Engineer: The target is guanylate kinase from Mycoplasmatota: MLVLIGPSASGKTESAKIMINRYPISRVVTCTTRKKRINEIDGFDYHFVTKTKFNQLKKDGFFLETAMYNNNFYGTPKNELADDKFIILEPQGLHSFLEKSDCQIVAIFLKTKESTRIKRMKLRKDHPEDIKKRIKADREEFNLKKISGLDLVIDTNEVTLSELADKIYFSYLEILEKKKLCGKQLSLF

The starting design is an 89-residue minibinder: MDVETAKALIKARIVAEGLDARFLAAVGPNRNDPRNTNLYKVVVAVLRPDPATGRRPYPVAIQQIRLDGSPDDEERVVDAGVAFARRLQ

Here is the predicted structure of the unmutated complex.
Amino acid sequence: MLVLIGPSASGKTESAKIMINRYPISRVVTCTTRKKRINEIDGFDYHFVTKTKFNQLKKDGFFLETAMYNNNFYGTPKNELADDKFIILEPQGLHSFLEKSDCQIVAIFLKTKESTRIKRMKLRKDHPEDIKKRIKADREEFNLKKISGLDLVIDTNEVTLSELADKIYFSYLEILEKKKLCGKQLSLF
Amino acid sequence: MDVETAKALIKARIVAEGLDARFLAAVGPNRNDPRNTNLYKVVVAVLRPDPATGRRPYPVAIQQIRLDGSPDDEERVVDAGVAFARRLQ
Repeated sequence: MLVLIGPSASGKTESAKIMINRYPISRVVTCTTRKKRINEIDGFDYHFVTKTKFNQLKKDGFFLETAMYNNNFYGTPKNELADDKFIILEPQGLHSFLEKSDCQIVAIFLKTKESTRIKRMKLRKDHPEDIKKRIKADREEFNLKKISGLDLVIDTNEVTLSELADKIYFSYLEILEKKKLCGKQLSLF
Repeated sequence: MDVETAKALIKARIVAEGLDARFLAAVGPNRNDPRNTNLYKVVVAVLRPDPATGRRPYPVAIQQIRLDGSPDDEERVVDAGVAFARRLQ
């Protein structure tokens, strides 16, 4: 499974949209007890389930992790994690996935100049105080020296979003193949 | 259709045909379009620099194939992937 990590306005969401349009890879879909909205599609936006079904699945060990928000449950199905799946995480979430996942994880960090990220936040009309708070928080949260378990860091400042999507995907496939071959060799011992 | 089996068969046939074995293959359903889940993407990338701008890491071919559950679905996917490997040589 691919894990994408990057600070606010790093292009992670935009490049992921291009990547999923081009390649046979899709977003991890969570279960929710929230009612489906008219414009949402079951199995695409969420797996919509009842509270009773959710609690049964949780008791059966179906979820890698669960959360509650606004009186509704959210859970990541273990079977959503596969070689053709990706998720966007914060760095602290990466440790949980590395520890609990049954499939190979490839973690790619998107490194973007702070000045570029500030410019993008201004263009999307974020309030100046919110930009300042986010940049300060990101300096600590996305400090590369403090993040373990990364397989690749991609500098995004010299590529288009289209080129970034291709680089993420093929770097993912190459690293995943190497990990699978290494795992087979270790299992012989 | 078992996509890991199809991917392995593409790789095995490329080696058997004496084509350049330095490539990546990916096969999977289009799970991002709920109206077209029977469409499968077949991707082959040759592990050499892309001659265009040098910004894409590899030359790439992509095709979508509609699968209908017929017995020949796997062979159709494998044939497409191998045809891409020949074209990208």

How does it sit?

Analyst: All structures and binding effects here are computed predictions, not laboratory measurements. The binder's strands cover target Tyr23, Pro24 and Phe170. Binder Asn32 and Lys41 hydrogen-bond to the target's backbone, while Lys11, Arg31 and Arg56 form salt bridges with target Glu177, Asp84 and Asp166, respectively.

Engineer: What does V27Y+R56Y do?

Analyst: Binder Val27 grazes target Pro24, and Arg56 pairs with target Asp166. The mutant ranks far worse than the start and has no reliable pose. Losing the salt bridge may contribute, but neither replacement is isolated.

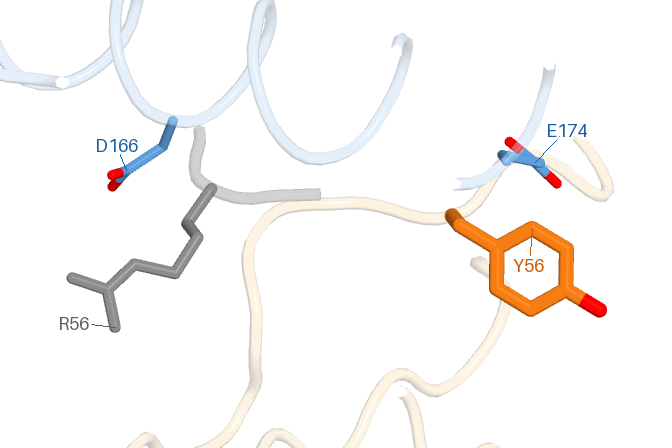
R56Y overlaid on the earlier pose, with the old side chain gray, the new one orange, and target Asp166 and Glu174 blue. These views use one predicted model apiece and draw its polar contacts as dashes; the text goes by what most predictions agree on, which may be fewer bonds.

Engineer: And L24H+T53N+R56H?

Analyst: Besides Arg56, this changes binder Leu24, which lies against target Leu173 and Glu174, and Thr53, which brushes target Glu163. It is a poorer predicted binder. Its placement is uncertain, though histidine plausibly supplies neither leucine's hydrophobic contact nor arginine's dependable charge.

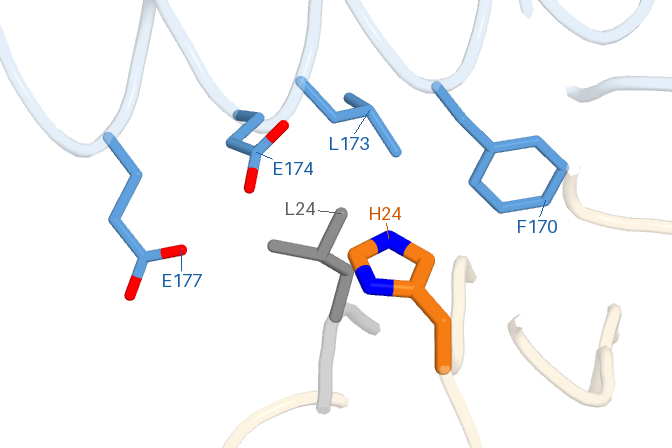
L24H beside target Phe170, Leu173, Glu174 and Glu177.

Engineer: What about L24R+N32G+R56M?

Analyst: Binder Leu24 and Arg56 change again, along with loop residue Asn32, which hydrogen-bonds to the backbone of target Ile20 and Ile25. The predicted loss is large. No dependable pose emerges, perhaps because three anchors change together.

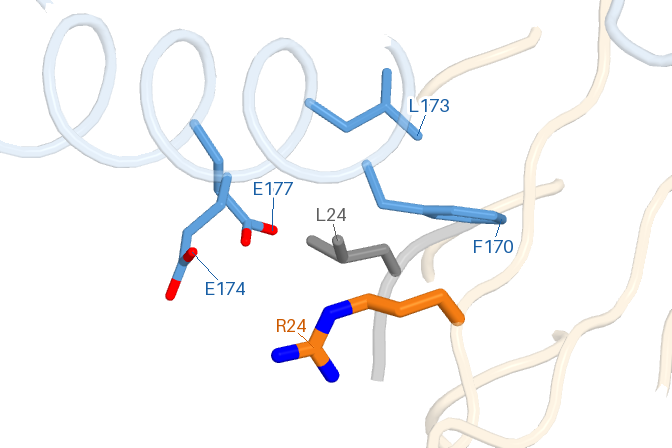
L24R beside target Phe170, Leu173, Glu174 and Glu177.

Engineer: How does L9R+A25V+V82L fare?

Analyst: These binder positions, in the first helix, first strand and second helix, make no lasting target contact. The mutant ranks better and becomes the current lead. The new residues also stay off the target, so contacts don't explain the gain.

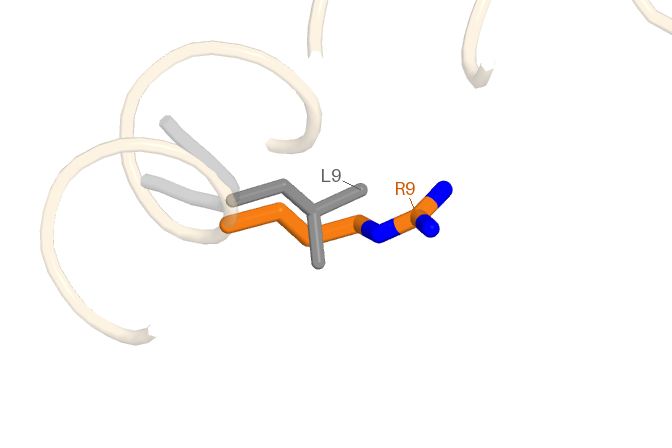
L9R, with no target residue close enough to show.

Engineer: What does A26E do to that lead?

Analyst: Binder Ala26, on the first strand, lightly touches target Pro24, Tyr169 and Leu173. The mutant is less likely to bind, by the model. Glutamate rests on target Leu173, and binder Lys11 loses its salt bridge. A charge probably suits this hydrophobic patch poorly.

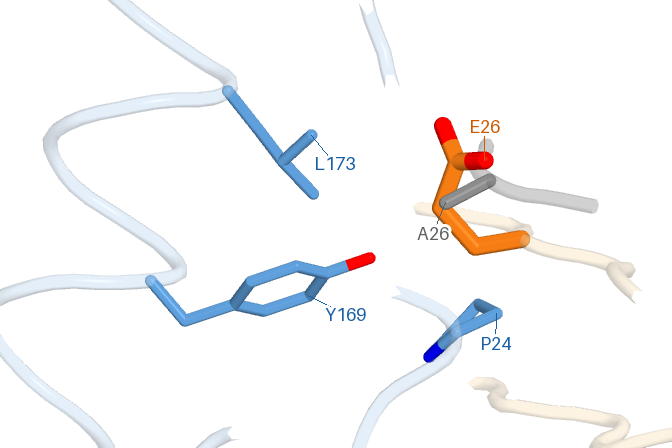
A26E near target Pro24, Tyr169 and Leu173.

Engineer: And A26W+P29K?

Analyst: The same alanine changes along with binder Pro29, which has no stable target contact. This ranks far worse, without a trustworthy pose. Tryptophan may crowd the patch, or losing proline may loosen the strand.

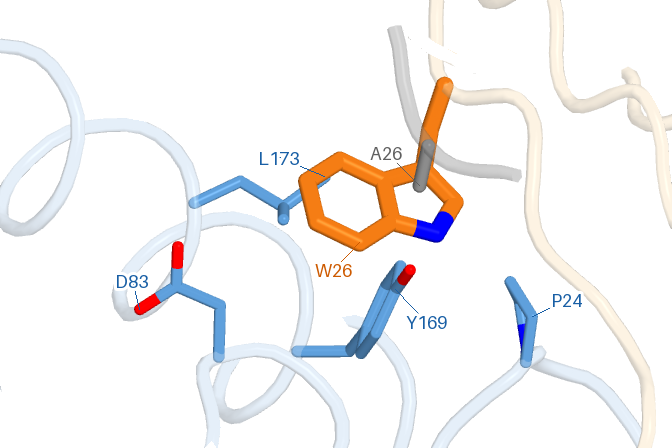
A26W near target Pro24, Asp83, Tyr169 and Leu173.

Engineer: What happens with R56F+V60M?

Analyst: On the binder's third strand, Arg56 pairs with target Asp166 and hydrogen-bonds to target Tyr23, but sits near the target's like-charged Arg22. Binder Val60 touches target Phe170. The ranking hardly moves, so the lead stays. Phenylalanine meets target Asp166, Lys167 and Phe170, and methionine meets target Tyr23 and Phe170. Added packing and less repulsion may offset the lost polar bonds.

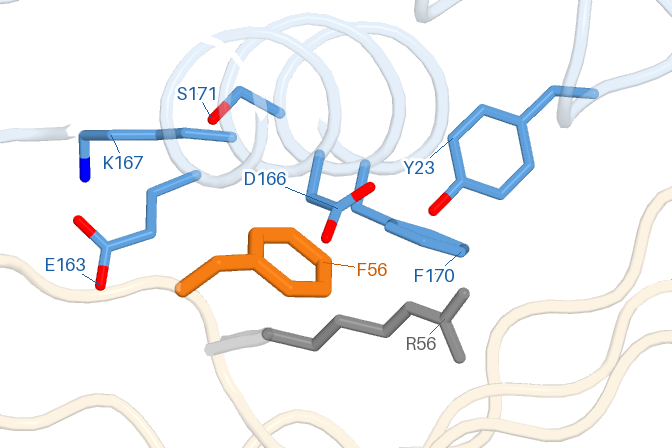
R56F among target Tyr23, Asp166, Lys167 and Phe170.

Engineer: And I62V?

Analyst: Binder Ile62, on the same strand, leans on target Tyr23. There is no clear predicted change, and the lead keeps isoleucine. Valine holds that contact, suggesting the extra carbon matters little.

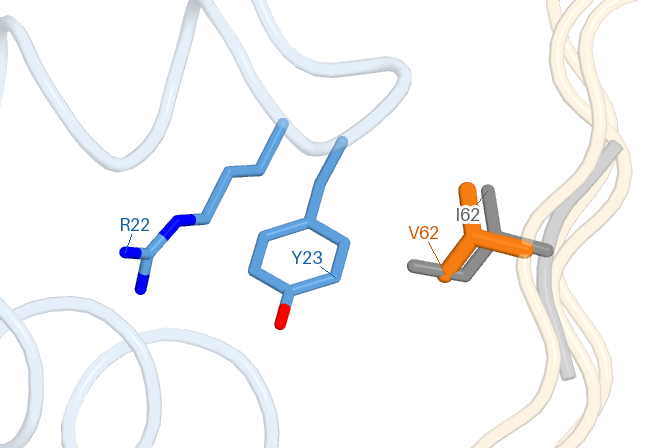
I62V beside target Arg22 and Tyr23.

Engineer: What about P59F?

Analyst: Binder Pro59, also on that strand, has no lasting target contact. The mutant is a better predicted binder and becomes the current lead. Phenylalanine stays off the target too, but binder Arg55 gains a salt bridge to target Glu163 and a hydrogen bond to the backbone of target Glu158. Binder Ala26 settles against target Tyr169, while Leu24 leaves target Leu173. Removing proline may let the strand adjust.

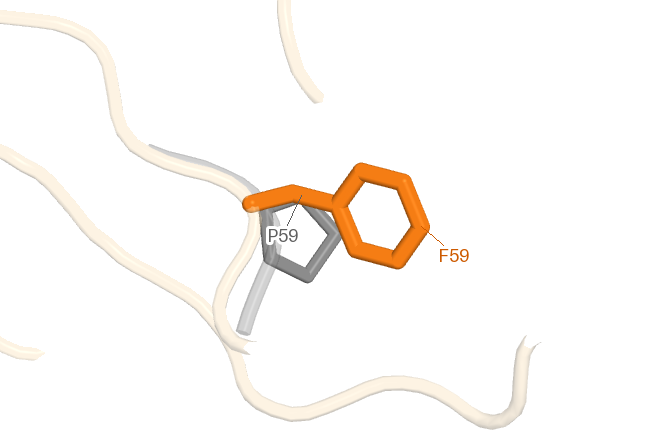
P59F, with the old binder overlaid on the new pose and no target residue close enough to show.

Engineer: How does A26Y+Y58V+V60K compare?

Analyst: Binder Ala26 touches target Pro24 and Tyr169. Binder Tyr58 and Val60 share target Phe170, with Tyr58 also against target Asp166. The result is a large predicted loss. Tyr26 hydrogen-bonds to target Pro24's backbone and Lys60 pairs with target Asp166, but that lysine lies near target Arg22, and the pose shifts. Crowding, repulsion or the missing ring at 58 could outweigh the new bonds.

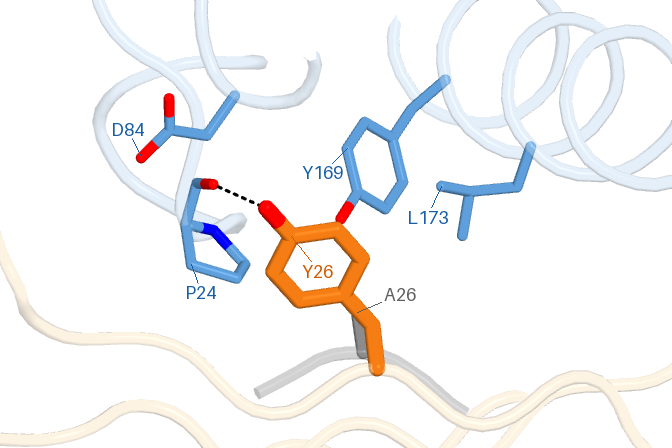
A26Y near target Pro24, Asp84, Tyr169 and Leu173.

Engineer: And P57L+F84A?

Analyst: In the lead, neither third-strand Pro57 nor second-helix Phe84 keeps contact with the target. This mutant is more likely to bind, by the model, and becomes the current lead. Binder Leu57 reaches target Glu163, Tyr58 adds target Lys167, and Lys41 trades a backbone hydrogen bond from target Ile20 to Arg22. Removing another strand proline may help, though the two replacements cannot be separated.

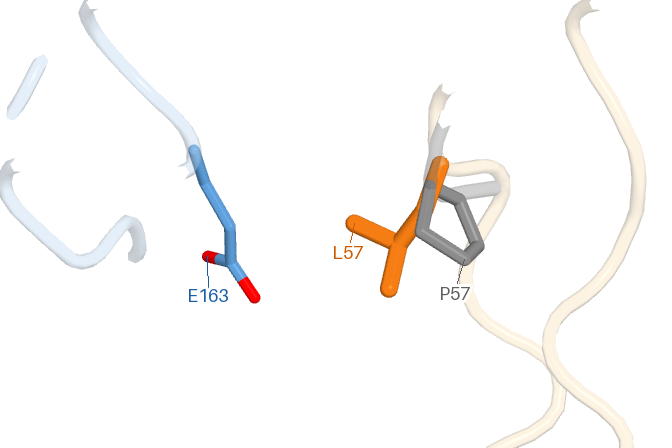
P57L beside target Glu163.

Engineer: What does A26G+A45I do?

Analyst: Binder Ala26 rests on target Tyr169, and second-strand Ala45 on target Phe170. The mutant is a far poorer predicted binder. Glycine only skims the patch, and isoleucine touches both rings, while binder Val43 loses target Phe170 and binder Arg55 loses both bonds. The larger side chain may wedge the surfaces apart, or glycine may weaken the strand.

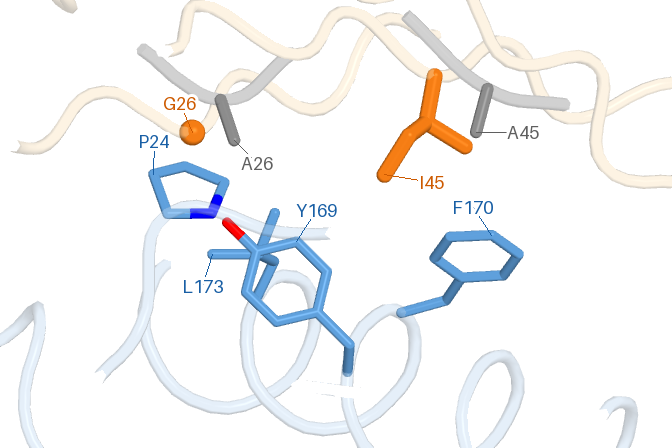
A26G+A45I near target Pro24, Tyr169, Phe170 and Leu173.

Engineer: And R31Q?

Analyst: Binder loop residue Arg31 forms a salt bridge with target Asp84. The mutant ranks about level, leaving the lead unchanged. Glutamine hydrogen-bonds to target Ser26 and Asp84, which probably compensates.

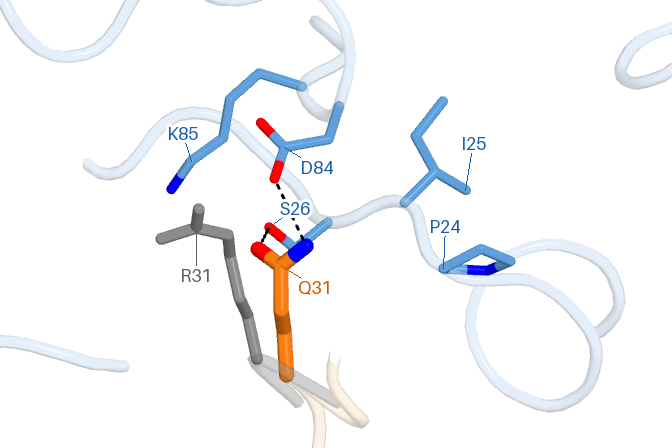
R31Q near target Ser26, Asp84 and Lys85.

Engineer: What about N32S+E75Q+L82M?

Analyst: Binder Asn32 holds the backbone of target Ile20 and Ile25, while second-helix Glu75 and Leu82 have no steady target partner. Predicted binding is much the same, so the lead stands. Serine loses those hydrogen bonds, suggesting they are dispensable, and binder Arg31 picks up target Ser26.

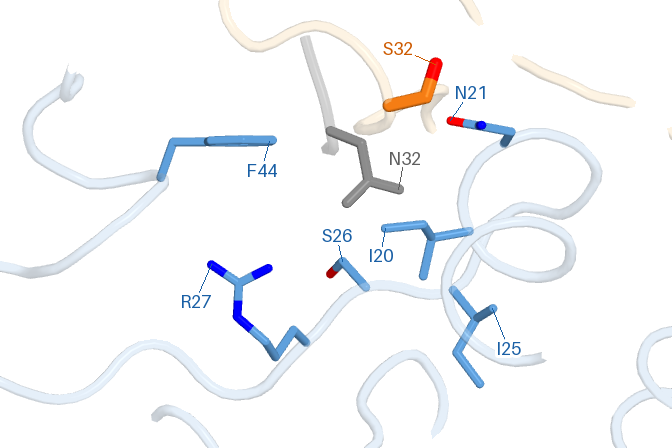
N32S near target Ile20, Asn21, Ile25 and Phe44.

Engineer: How does L24G+N32D+Y58F fare?

Analyst: Alongside Asn32, this changes binder Leu24, now against target Phe170 and Glu174, and binder Tyr58, which touches target Asp166, Lys167 and Phe170 and hydrogen-bonds to Glu174. It ranks far worse and cannot be placed reliably. Lost leucine packing, the missing hydroxyl, or aspartate facing backbone carbonyls could each contribute.

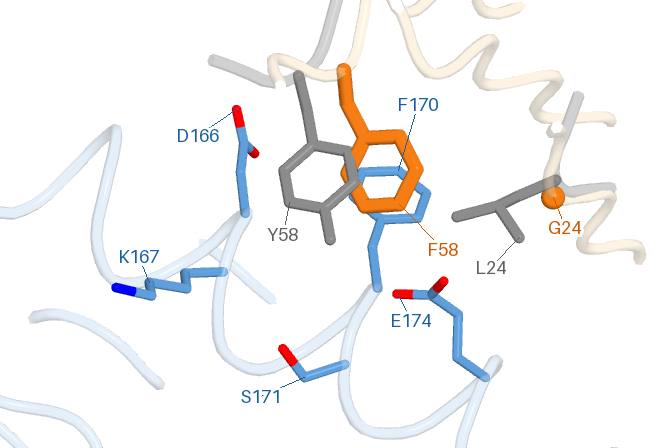
L24G+Y58F overlaid on the earlier pose, near target Asp166, Lys167, Phe170 and Glu174.

Engineer: And N32M+R55K?

Analyst: Binder Asn32 has its backbone bonds, and Arg55 engages target Glu158 and Glu163. The prediction shows no real gain or loss, and the lead stays. Lysine keeps both interactions, while methionine lies against target Ile20 and Asn21, possibly substituting packing for hydrogen bonds.

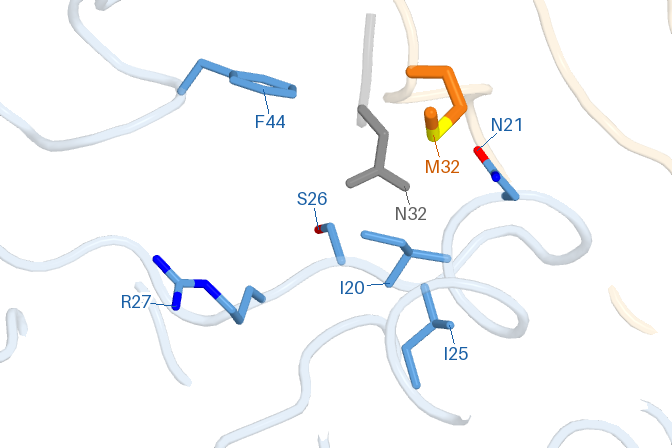
N32M near target Ile20, Asn21, Ile25 and Ser26.

Engineer: Which design is best overall?

Analyst: The one carrying L9R+A25V+P57L+P59F+V82L+F84A. It ranks far better than the start, with a confidently predicted interface: MDVETAKARIKARIVAEGLDARFLVAVGPNRNDPRNTNLYKVVVAVLRPDPATGRRLYFVAIQQIRLDGSPDDEERVVDAGLAAARRLQ

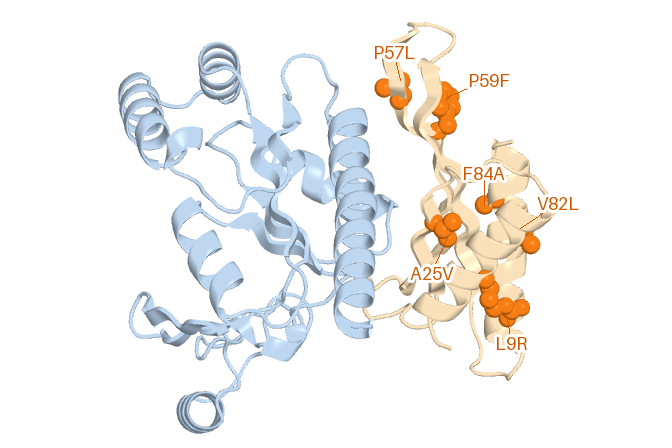
The final complex, with the target pale blue, the binder pale orange, and side chains that differ from the start as orange spheres.

Engineer: What does this target want from a binder?

Analyst: The predictions favor a hydrophobic sheet over target Tyr23, Tyr169 and Phe170, built from binder Leu24, Val43, Tyr58, Val60 and isoleucine or valine at 62, with small alanines at 26 and 45. Around it, binder Lys41 bonds to the target's backbone, Tyr58 to target Glu174, Lys11 to target Glu177, and arginine or lysine at 55 to target Glu163. Binder position 31 tolerates glutamine, and 32 serine or methionine.

The favored designs change positions that had no steady target contact, including two third-strand prolines. The predictions disfavor glutamate at binder position 26, and combinations that put bulk or glycine there, enlarge Ala45, or replace Leu24 or Tyr58, although those combinations leave individual blame uncertain.